Redesigning a minibinder against a polyketide cyclase, one substitution at a time

The target is a polyketide cyclase from Pseudomonadota, and the sequence used may be a single domain of it. The binder is a minibinder of 68 residues. Every structure here was modelled, and every gain, loss or lack of change was likewise computed, not measured.

Target sequence: MKTSQLTAKTLSAAALAAAMISSPALAQTAMTSDAARQLVEPFYSMLTQPGTKDVRAIAEKFLTPEWKSYSDDTNFKGREAFINQVMGFGKLIPDLKWEIREVMVAGDRVVVRSTFSGTPQGPMFGMPTNGKSFQAMAIDIHTLQNGKSVAVYHIEDWASALRQLSVK

Starting binder: EVNLGLPGLTKLQRLEVYIAYYIFNYNYAAAARIVRRTTDPADREFARRALRKHARFMGLDPEEILRL

Predicted structure:
């Protein structure tokens, strides 16, 4: 007749674990999608009409000095090269717009799905664009530490953008 | 190697688009490899000029890339 003691011990352990999972402190340890969106918003602000922004100031405030932008597992660039790239695109595409579509949080990672669009004022990648516009999807996976981005893995659908620009 | 699916490009336009794509995506070795694999001398000089143009657009030293 040991069923009642085992049942009581089992229920007590299960109830305690459930209470710990439901506690307000545990529920507040994860950053919300809204808070994550506000935190990464400066990244997309500097990508939108960069010629109208102090891109360097925004980048230096949000990105760490050792920040790396990875286009795949092995190819990356640092913060200075990124600033130059953004400023260059701002000149080529004065109406560049980078719009957050959704934000997801996974631990210290923030995943952002966005659309980017614009009307290049000259050749893109050497391809004539003839005043055409594009709109394409991008995904960024930011690693955040103390409210700053320490790295990003990213992809932009440049193939789709270039195909749209190549239509006569 | 990537396929961008861009029909209707001339030979030289294709060279430039792919060099620029790789520069833009930080794959400098792949951009340099396109230049080295271009066998026609005039086409290779065009490819070098394209690489220099797009590297400078990105604030990079094109001669460092060309040596890869």
């Amino acid at each position: 007749m040991k069923t009642s003691q085992l049942t009581a011990k089992t229920l007590s352990a299960a109830a305690l674990a459930a209470a710990m999972i439901s506690s307000p402190a545990l529920a507040q340890t994860a950053m919300t999608s809204d808070a994550a969106r506000q935190l990464v918003e400066p990244f997309y602000s500097m990508l939108t009409q960069p010629g109208t922004k102090d891109v360097r100031a925004i980048a230096e405030k949000f990105l760490t000095p050792e920040w790396k932008s990875y286009s795949d597992d092995t190819n990356f660039k640092g913060r200075e090269a990124f600033i130059n790239q953004v400023m260059g695109f701002g000149k080529l595409i004065p109406d560049l717009k980078w719009e957050i579509r959704e934000v997801m949080v996974a631990g210290d990672r923030v995943v952002v799905r966005s659309t980017f669009s614009g009307t290049p004022q000259g050749p893109m990648f050497g391809m004539p664009t003839n005043g055409k516009s594009f709109q394409a999807m991008a995904i960024d996976i930011h690693t955040l530490q103390n409210g700053k981005s320490v790295a990003v893995y990213h992809i932009e659908d440049w193939a789709s953008a270039l195909r749209q620009l190549s239509v006569k | 190697e990537v396929n961008l699916g861009l029909p209707g490009l001339t030979k030289l336009q294709r060279l430039e688009v792919y060099i620029a794509y790789y520069i833009f995506n930080y794959n400098y070795a792949a951009a340099a490899r396109i230049v080295r694999r271009t066998t026609d001398p005039a086409d290779r000089e065009f490819a070098r000029r394209a690489l220099r143009k797009h590297a400078r657009f990105m604030g990079l030293d094109p001669e460092e890339i060309l040596r890869l």

In the starting model, the binder's N-terminal loop lay against the end of the target: Leu4 on Ala159, Leu6 on Leu162 and Arg163, and Leu9 on Met127. Helix 1 crossed the target loop around Phe125 and Gly126, using Glu16, Val17, Ala20, Tyr21 and Phe24. Just beyond it, the binder's Tyr26 sat in a more polar patch of Ser69, Lys77 and His154. Helix 3 added His54, Phe57 and Met58. Each round tested a substitution on the incumbent, the best design so far.

1. The first round tested Glu16 to His, on helix 1 of the binder. The variant was less likely to bind, by the model, and the starting design remained the incumbent. Glu16 had rested against the target's Gly126, and His16 did too, but the binder's His54 lost its contact with Phe125. The local contact survived, so loss of the negative charge may have mattered, though no charged partner was seen.

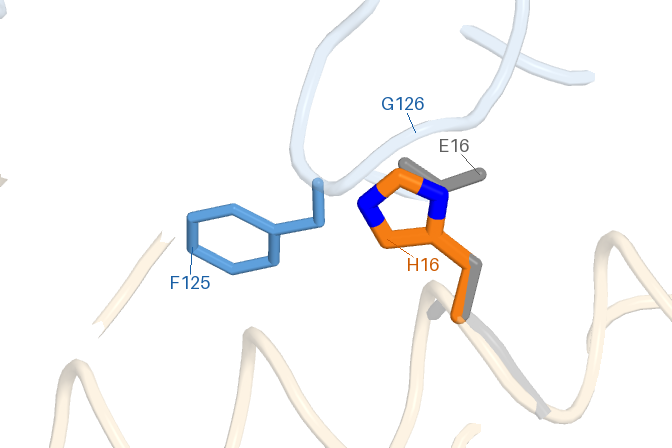
Close-up of Glu16 to His, with the old side chain in gray, the new one in orange and the target's Phe125 and Gly126 in blue. Dashes in these pictures mark polar contacts in a single prediction; only those that persist from model to model count as bonds in the text.

2. Next came Leu9 to Phe, in the N-terminal loop. It underperformed the incumbent in silico and was not kept. Phe9 still touched Met127 and added Ser166, while Tyr21 gained Trp158. Against that, Leu4 lost its backbone hydrogen bond to Arg163, Leu6 let go of Arg163, and Phe57 left Gly88. The larger aromatic ring probably disturbed its neighbors more than its own new contact repaid.

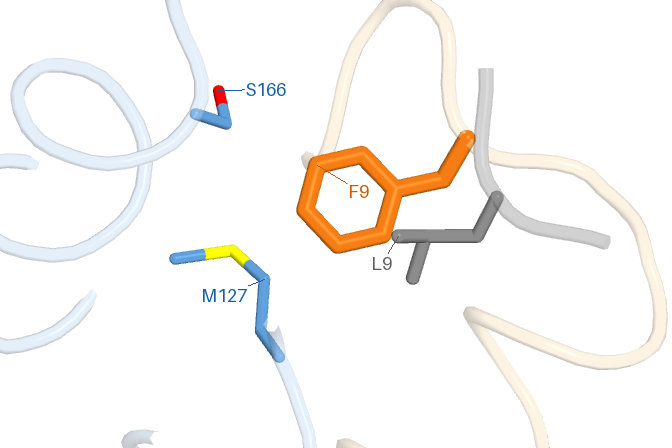
Close-up of Leu9 to Phe, with the target's Met127 and Ser166.

3. Round three returned to position 16 with Glu16 to Leu. The modelled interface deteriorated, and the incumbent stood. The binder shifted on the target: Leu16 met Phe125 instead of Gly126, and Tyr21 swapped Phe125 for Trp158, Ala159 and Leu162. Leu6 also lost Leu162. As with His16, the negative charge was gone, and added greasy contact did not make up for the change.

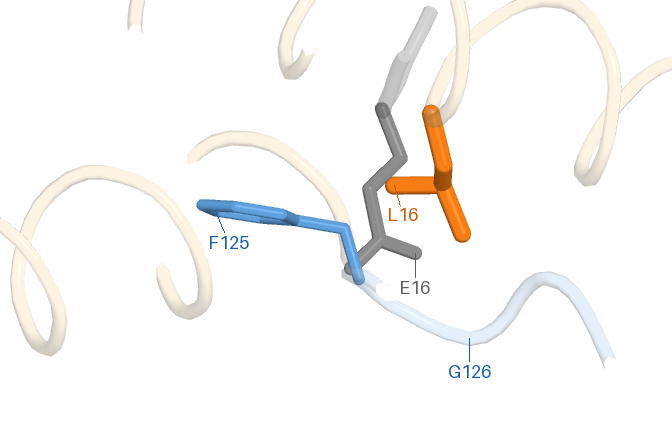
Close-up of Glu16 to Leu, with the target's Phe125 and Gly126.

4. The fourth substitution was Phe24 to Leu, near the end of helix 1. Predicted binding was essentially unchanged, so the incumbent was retained. Phe24 had packed against Phe89 and Phe125, with its backbone hydrogen-bonded to Gln85. Leu24 kept both aromatic neighbors and added Trp158, but lost the bond to Gln85. A plausible reading is that the gain and the loss roughly cancelled.

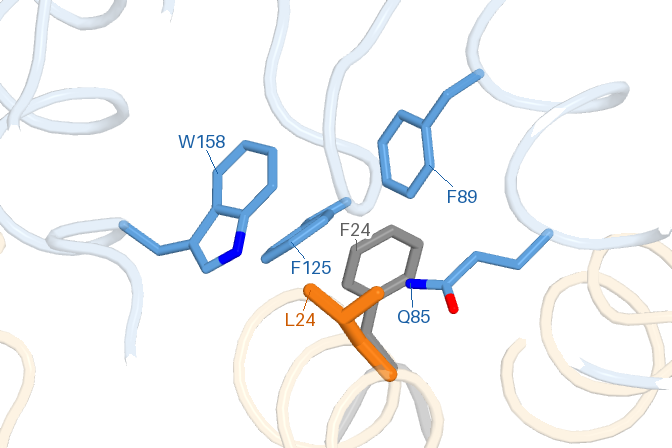
Close-up of Phe24 to Leu, with the target's Gln85, Phe89, Phe125 and Trp158.

5. Round five placed a charge in the N-terminal loop: Leu4 to Lys. This was a much poorer predicted binder, and it was dropped. Leu4 had covered Ala159 while its backbone hydrogen-bonded to Arg163; Lys4 held no lasting contact with the target. A positive charge suits neither the small, nonpolar Ala159 nor the like-charged Arg163, which probably explains much of the loss.

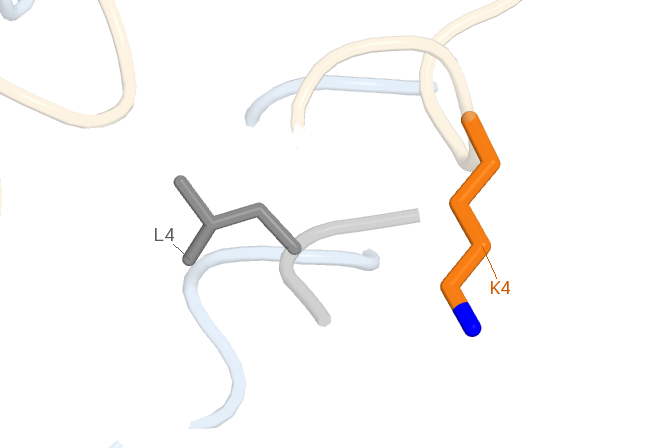
Close-up of Leu4 to Lys, with the old binder laid onto the new pose and no target residue close enough to be drawn.

6. Phe24 to His revisited the helix 1 position from round four. The variant outperformed the incumbent in silico and replaced it. His24 stayed against Phe89 and Phe125 and kept the backbone hydrogen bond to Gln85, while its side chain added another to the same residue. Elsewhere, Val17 gained a backbone-to-backbone hydrogen bond with Phe125, and Tyr21 reached Trp158. His is both aromatic and polar, which likely suits a site where aromatic rings adjoin Gln85.

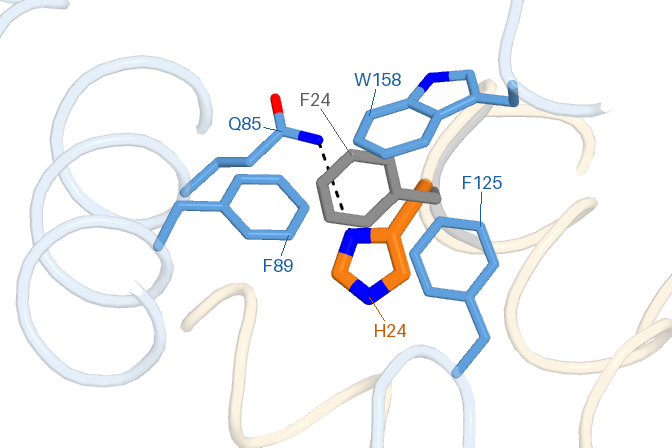
Close-up of Phe24 to His, with the target's Gln85, Phe89, Phe125 and Trp158.

7. With His24 in place, round seven tried Tyr26 to Asp, in the loop after helix 1. Predicted binding was far stronger, and this became the new incumbent. Tyr26 had hydrogen-bonded to Ser69, Lys77 and His154 and touched Ser71, Asn75 and Phe76 as well. Asp26 kept only Asn75, Phe76 and Lys77, but formed a salt bridge with Lys77, which Met58 now also touched. Pairing opposite charges probably outweighed the broader contact of Tyr.

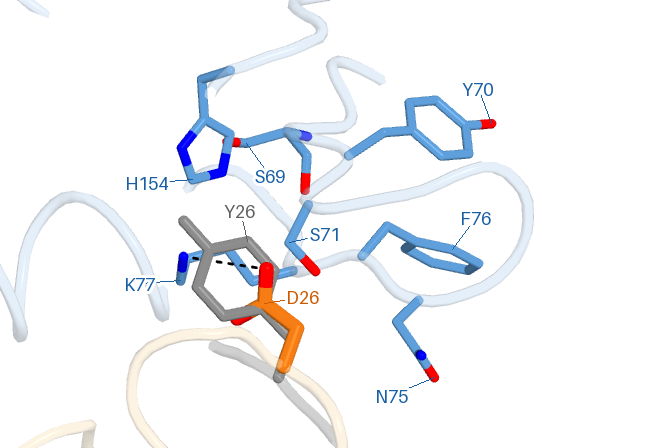
Close-up of Tyr26 to Asp, with the target's Ser69, Tyr70, Ser71, Asn75, Phe76, Lys77 and His154.

8. Round eight examined Tyr28 to Trp, at the start of helix 2. The model saw no real difference, and the incumbent stayed. Tyr28 had only grazed Phe76 and Lys77, and Trp28 did the same. A side chain at the margin of the interface has little to gain from extra size.

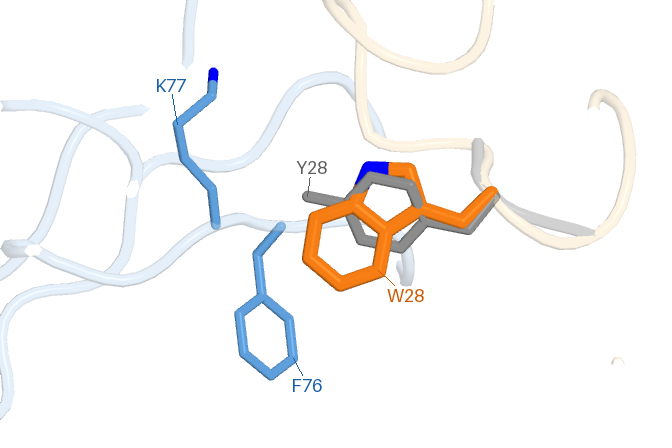
Close-up of Tyr28 to Trp, with the target's Phe76 and Lys77.

9. Leu6 to Ile followed, back in the N-terminal loop. It came out level with the incumbent and was not carried forward. By this stage Leu6 touched Met127, Leu162 and Arg163; Ile6 held only Leu162. The contacts alone would have suggested a loss, but the two side chains are similar in size and equally nonpolar, which may be why the prediction barely moved.

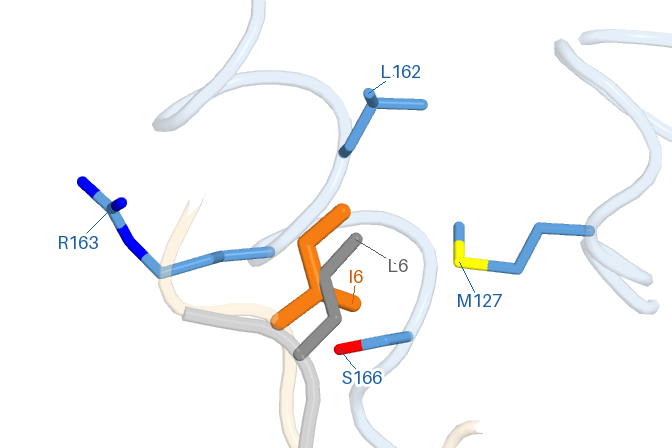
Close-up of Leu6 to Ile, with the target's Met127, Leu162, Arg163 and Ser166.

10. In round ten, Val17 to Ala trimmed a side chain on helix 1. The result was a poorer predicted binder, and the incumbent held. Val17 had packed against Met127 and shared a backbone hydrogen bond with Phe125. Ala17 only brushed Phe125, and Leu6 lost Met127 too, although Glu16 picked up Phe125. The smaller side chain probably left Met127 poorly covered.

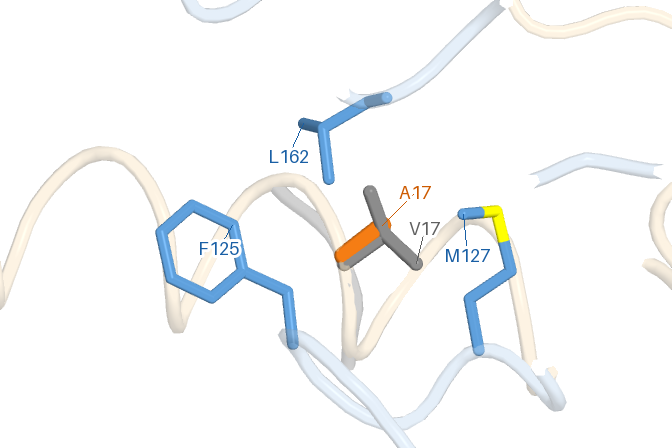
Close-up of Val17 to Ala, with the target's Phe125, Met127 and Leu162.

11. Leu6 to Tyr put a large aromatic where round nine had tried Ile. The modelled interface was worse, and the substitution was set aside. Tyr6 kept Leu162 and Arg163 but gave up Met127. Leu4 lost both Ala159 and its backbone bond to Arg163, and Val17 lost its backbone bond to Phe125. Bulk is the likely problem, since the similarly sized Ile had been tolerated.

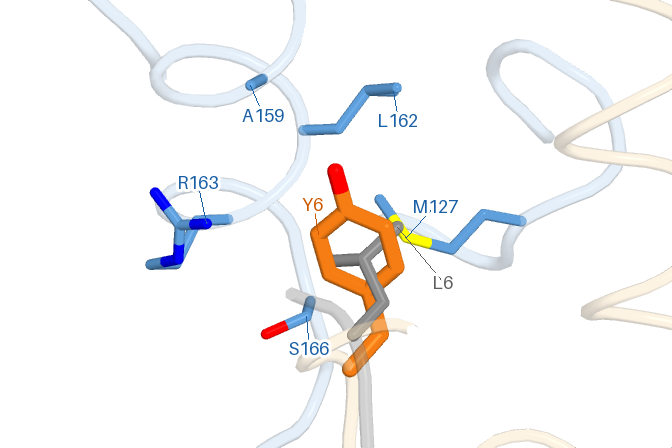
Close-up of Leu6 to Tyr, with the target's Met127, Ala159, Leu162, Arg163 and Ser166.

12. Glu16 to Arg was the third substitution tested at that position. It was far less likely to bind, by the model, and went no further. Arg16 still lay against Gly126, but the backbone hydrogen bond between Val17 and Phe125 disappeared. This substitution reverses the charge instead of merely removing it, and it fared worst of the three, in keeping with a preference for a negative residue here.

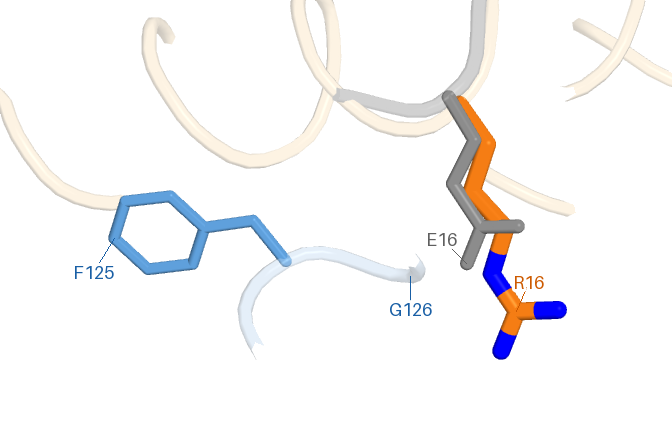
Close-up of Glu16 to Arg, with the target's Phe125 and Gly126.

13. Round thirteen tested a second positive charge at position 4, Leu4 to Arg. Predicted binding was weaker, and the incumbent was unchanged. Arg4 just reached Arg163, without the contact to Ala159 or the backbone hydrogen bond that Leu4 had provided. Val17 also lost its contacts with Phe125 and Met127. As with Lys4, a positive charge near Arg163 was probably unfavorable.

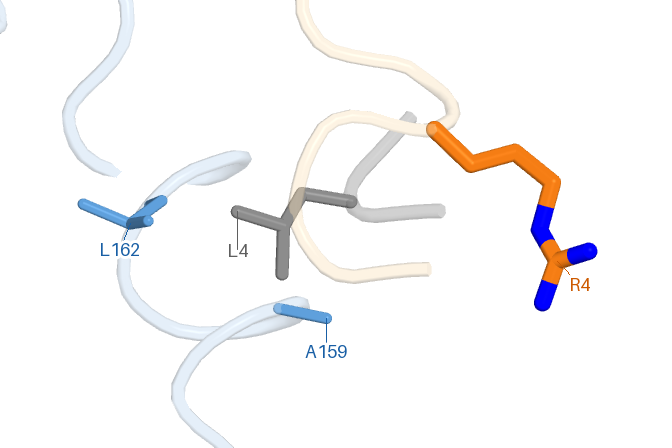
Close-up of Leu4 to Arg, with the target's Ala159 and Leu162.

14. Tyr21 to Met came next, in the middle of helix 1. It underperformed the incumbent and was discarded. Tyr21 had packed against Phe125 and Trp158; Met21 kept Phe125 but exchanged Trp158 for Leu162, and Val17 again lost its backbone bond to Phe125. Losing an aromatic ring beside Trp158 may have contributed.

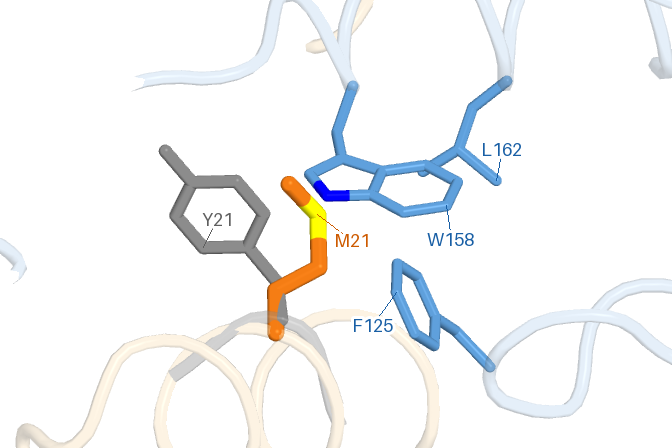
Close-up of Tyr21 to Met, with the target's Phe125, Trp158 and Leu162.

15. Asp26 to Glu lengthened the acidic side chain introduced in round seven. The two were predicted to bind about equally well, so Asp26 stayed. Glu26 preserved the salt bridge with Lys77 and added hydrogen bonds to Ser69, Ser71 and His154. Those extra bonds brought no predicted benefit, which suggests that the shared negative charge matters most.

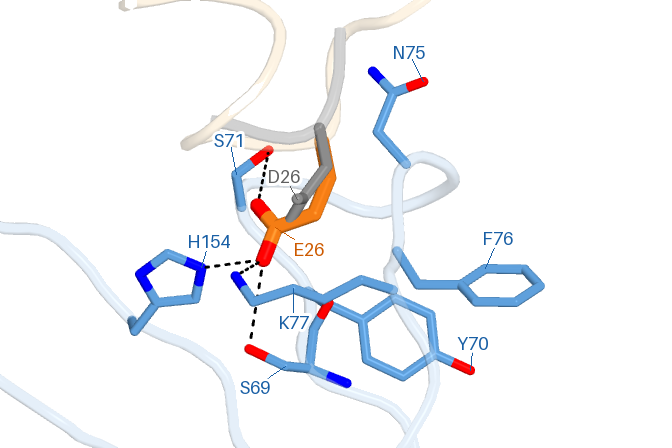
Close-up of Asp26 to Glu, with the target's Ser69, Tyr70, Ser71, Asn75, Phe76, Lys77 and His154.

16. Round sixteen enlarged the aromatic at position 21, Tyr21 to Trp. It proved a poorer predicted binder, leaving the incumbent in place. Trp21 held Phe125 and Trp158 and added Ala159 and Leu162, yet His24 lost its backbone hydrogen bond to Gln85. More local contact did not help; the extra bulk may have cost more nearby than it gained.

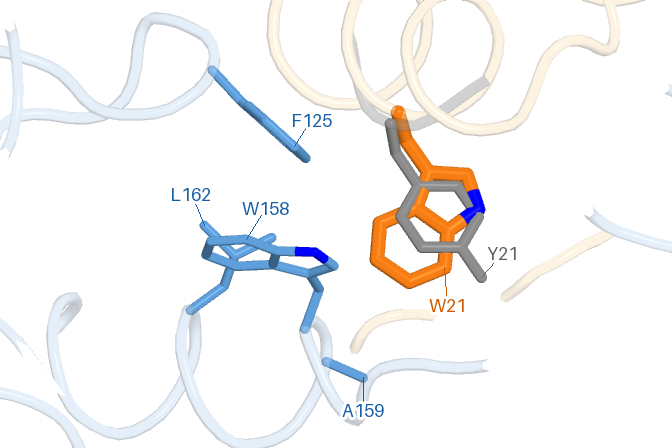
Close-up of Tyr21 to Trp, with the target's Phe125, Trp158, Ala159 and Leu162.

17. The last round was Tyr28 to Met, at the position where Trp had been tried. Once more the prediction hardly changed, and Tyr28 remained. Met28 lost even the glancing touch on Phe76 and Lys77, consistent with a position that contributes little.

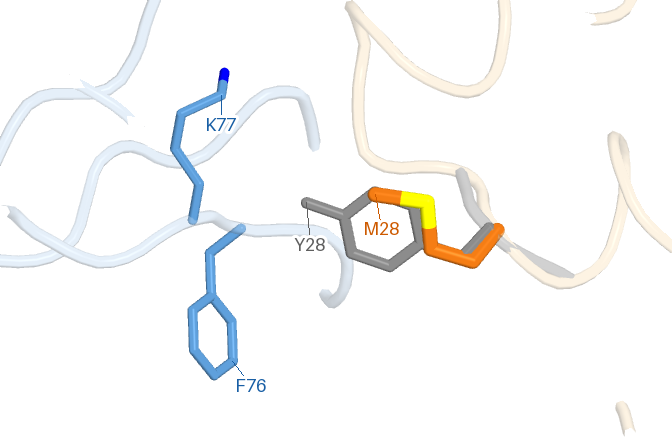
Close-up of Tyr28 to Met, with the target's Phe76 and Lys77.

The best design overall was therefore the one from round seven, carrying Phe24 to His and Tyr26 to Asp. It was predicted to be a far better binder than the starting design.

Final binder: EVNLGLPGLTKLQRLEVYIAYYIHNDNYAAAARIVRRTTDPADREFARRALRKHARFMGLDPEEILRL

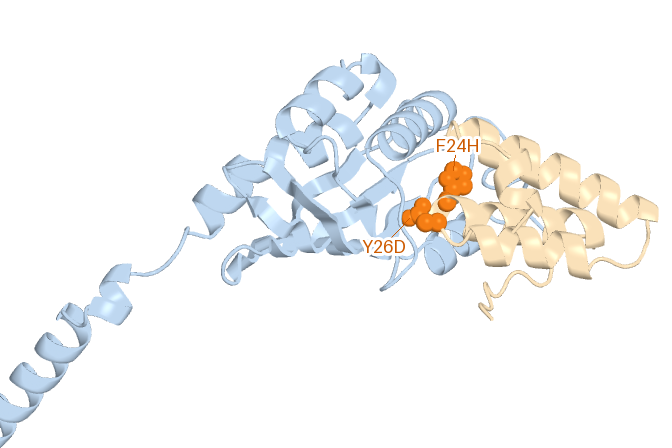
The whole final complex, with the target in pale blue, the binder in pale orange and the side chains that differ from the start as orange spheres.

What this target wants from a binder, as far as these predictions go, is a nonpolar edge, a well-fitted helix and an acidic residue facing Lys77. The acid is the clearest lesson: Asp and Glu at position 26 were predicted to do equally well, and Asp far outdid Tyr. At position 24, the predictions favor His, which can sit among Phe89 and Phe125 and also hydrogen-bond to Gln85; Phe and Leu were level with each other and behind it.

Along the N-terminal loop, they favor a nonpolar side chain at position 4, near Ala159 and Arg163, where both Lys and Arg did badly. Position 6 accepts Leu or Ile but not the bulkier Tyr, and Leu9 was preferred to Phe against Met127. On helix 1, Val17 was favored over Ala, and Tyr21 over both Met and Trp. Glu16 outdid His, Leu and Arg, although its contacts do not fully show why. Position 28 seems free to vary.

The things to avoid are positive charge at positions 4 and 16, and oversized aromatics at positions 6, 9 and 21. Counting local contacts is also a poor guide: several substitutions kept or gained them and still lost ground, often as neighboring contacts disappeared.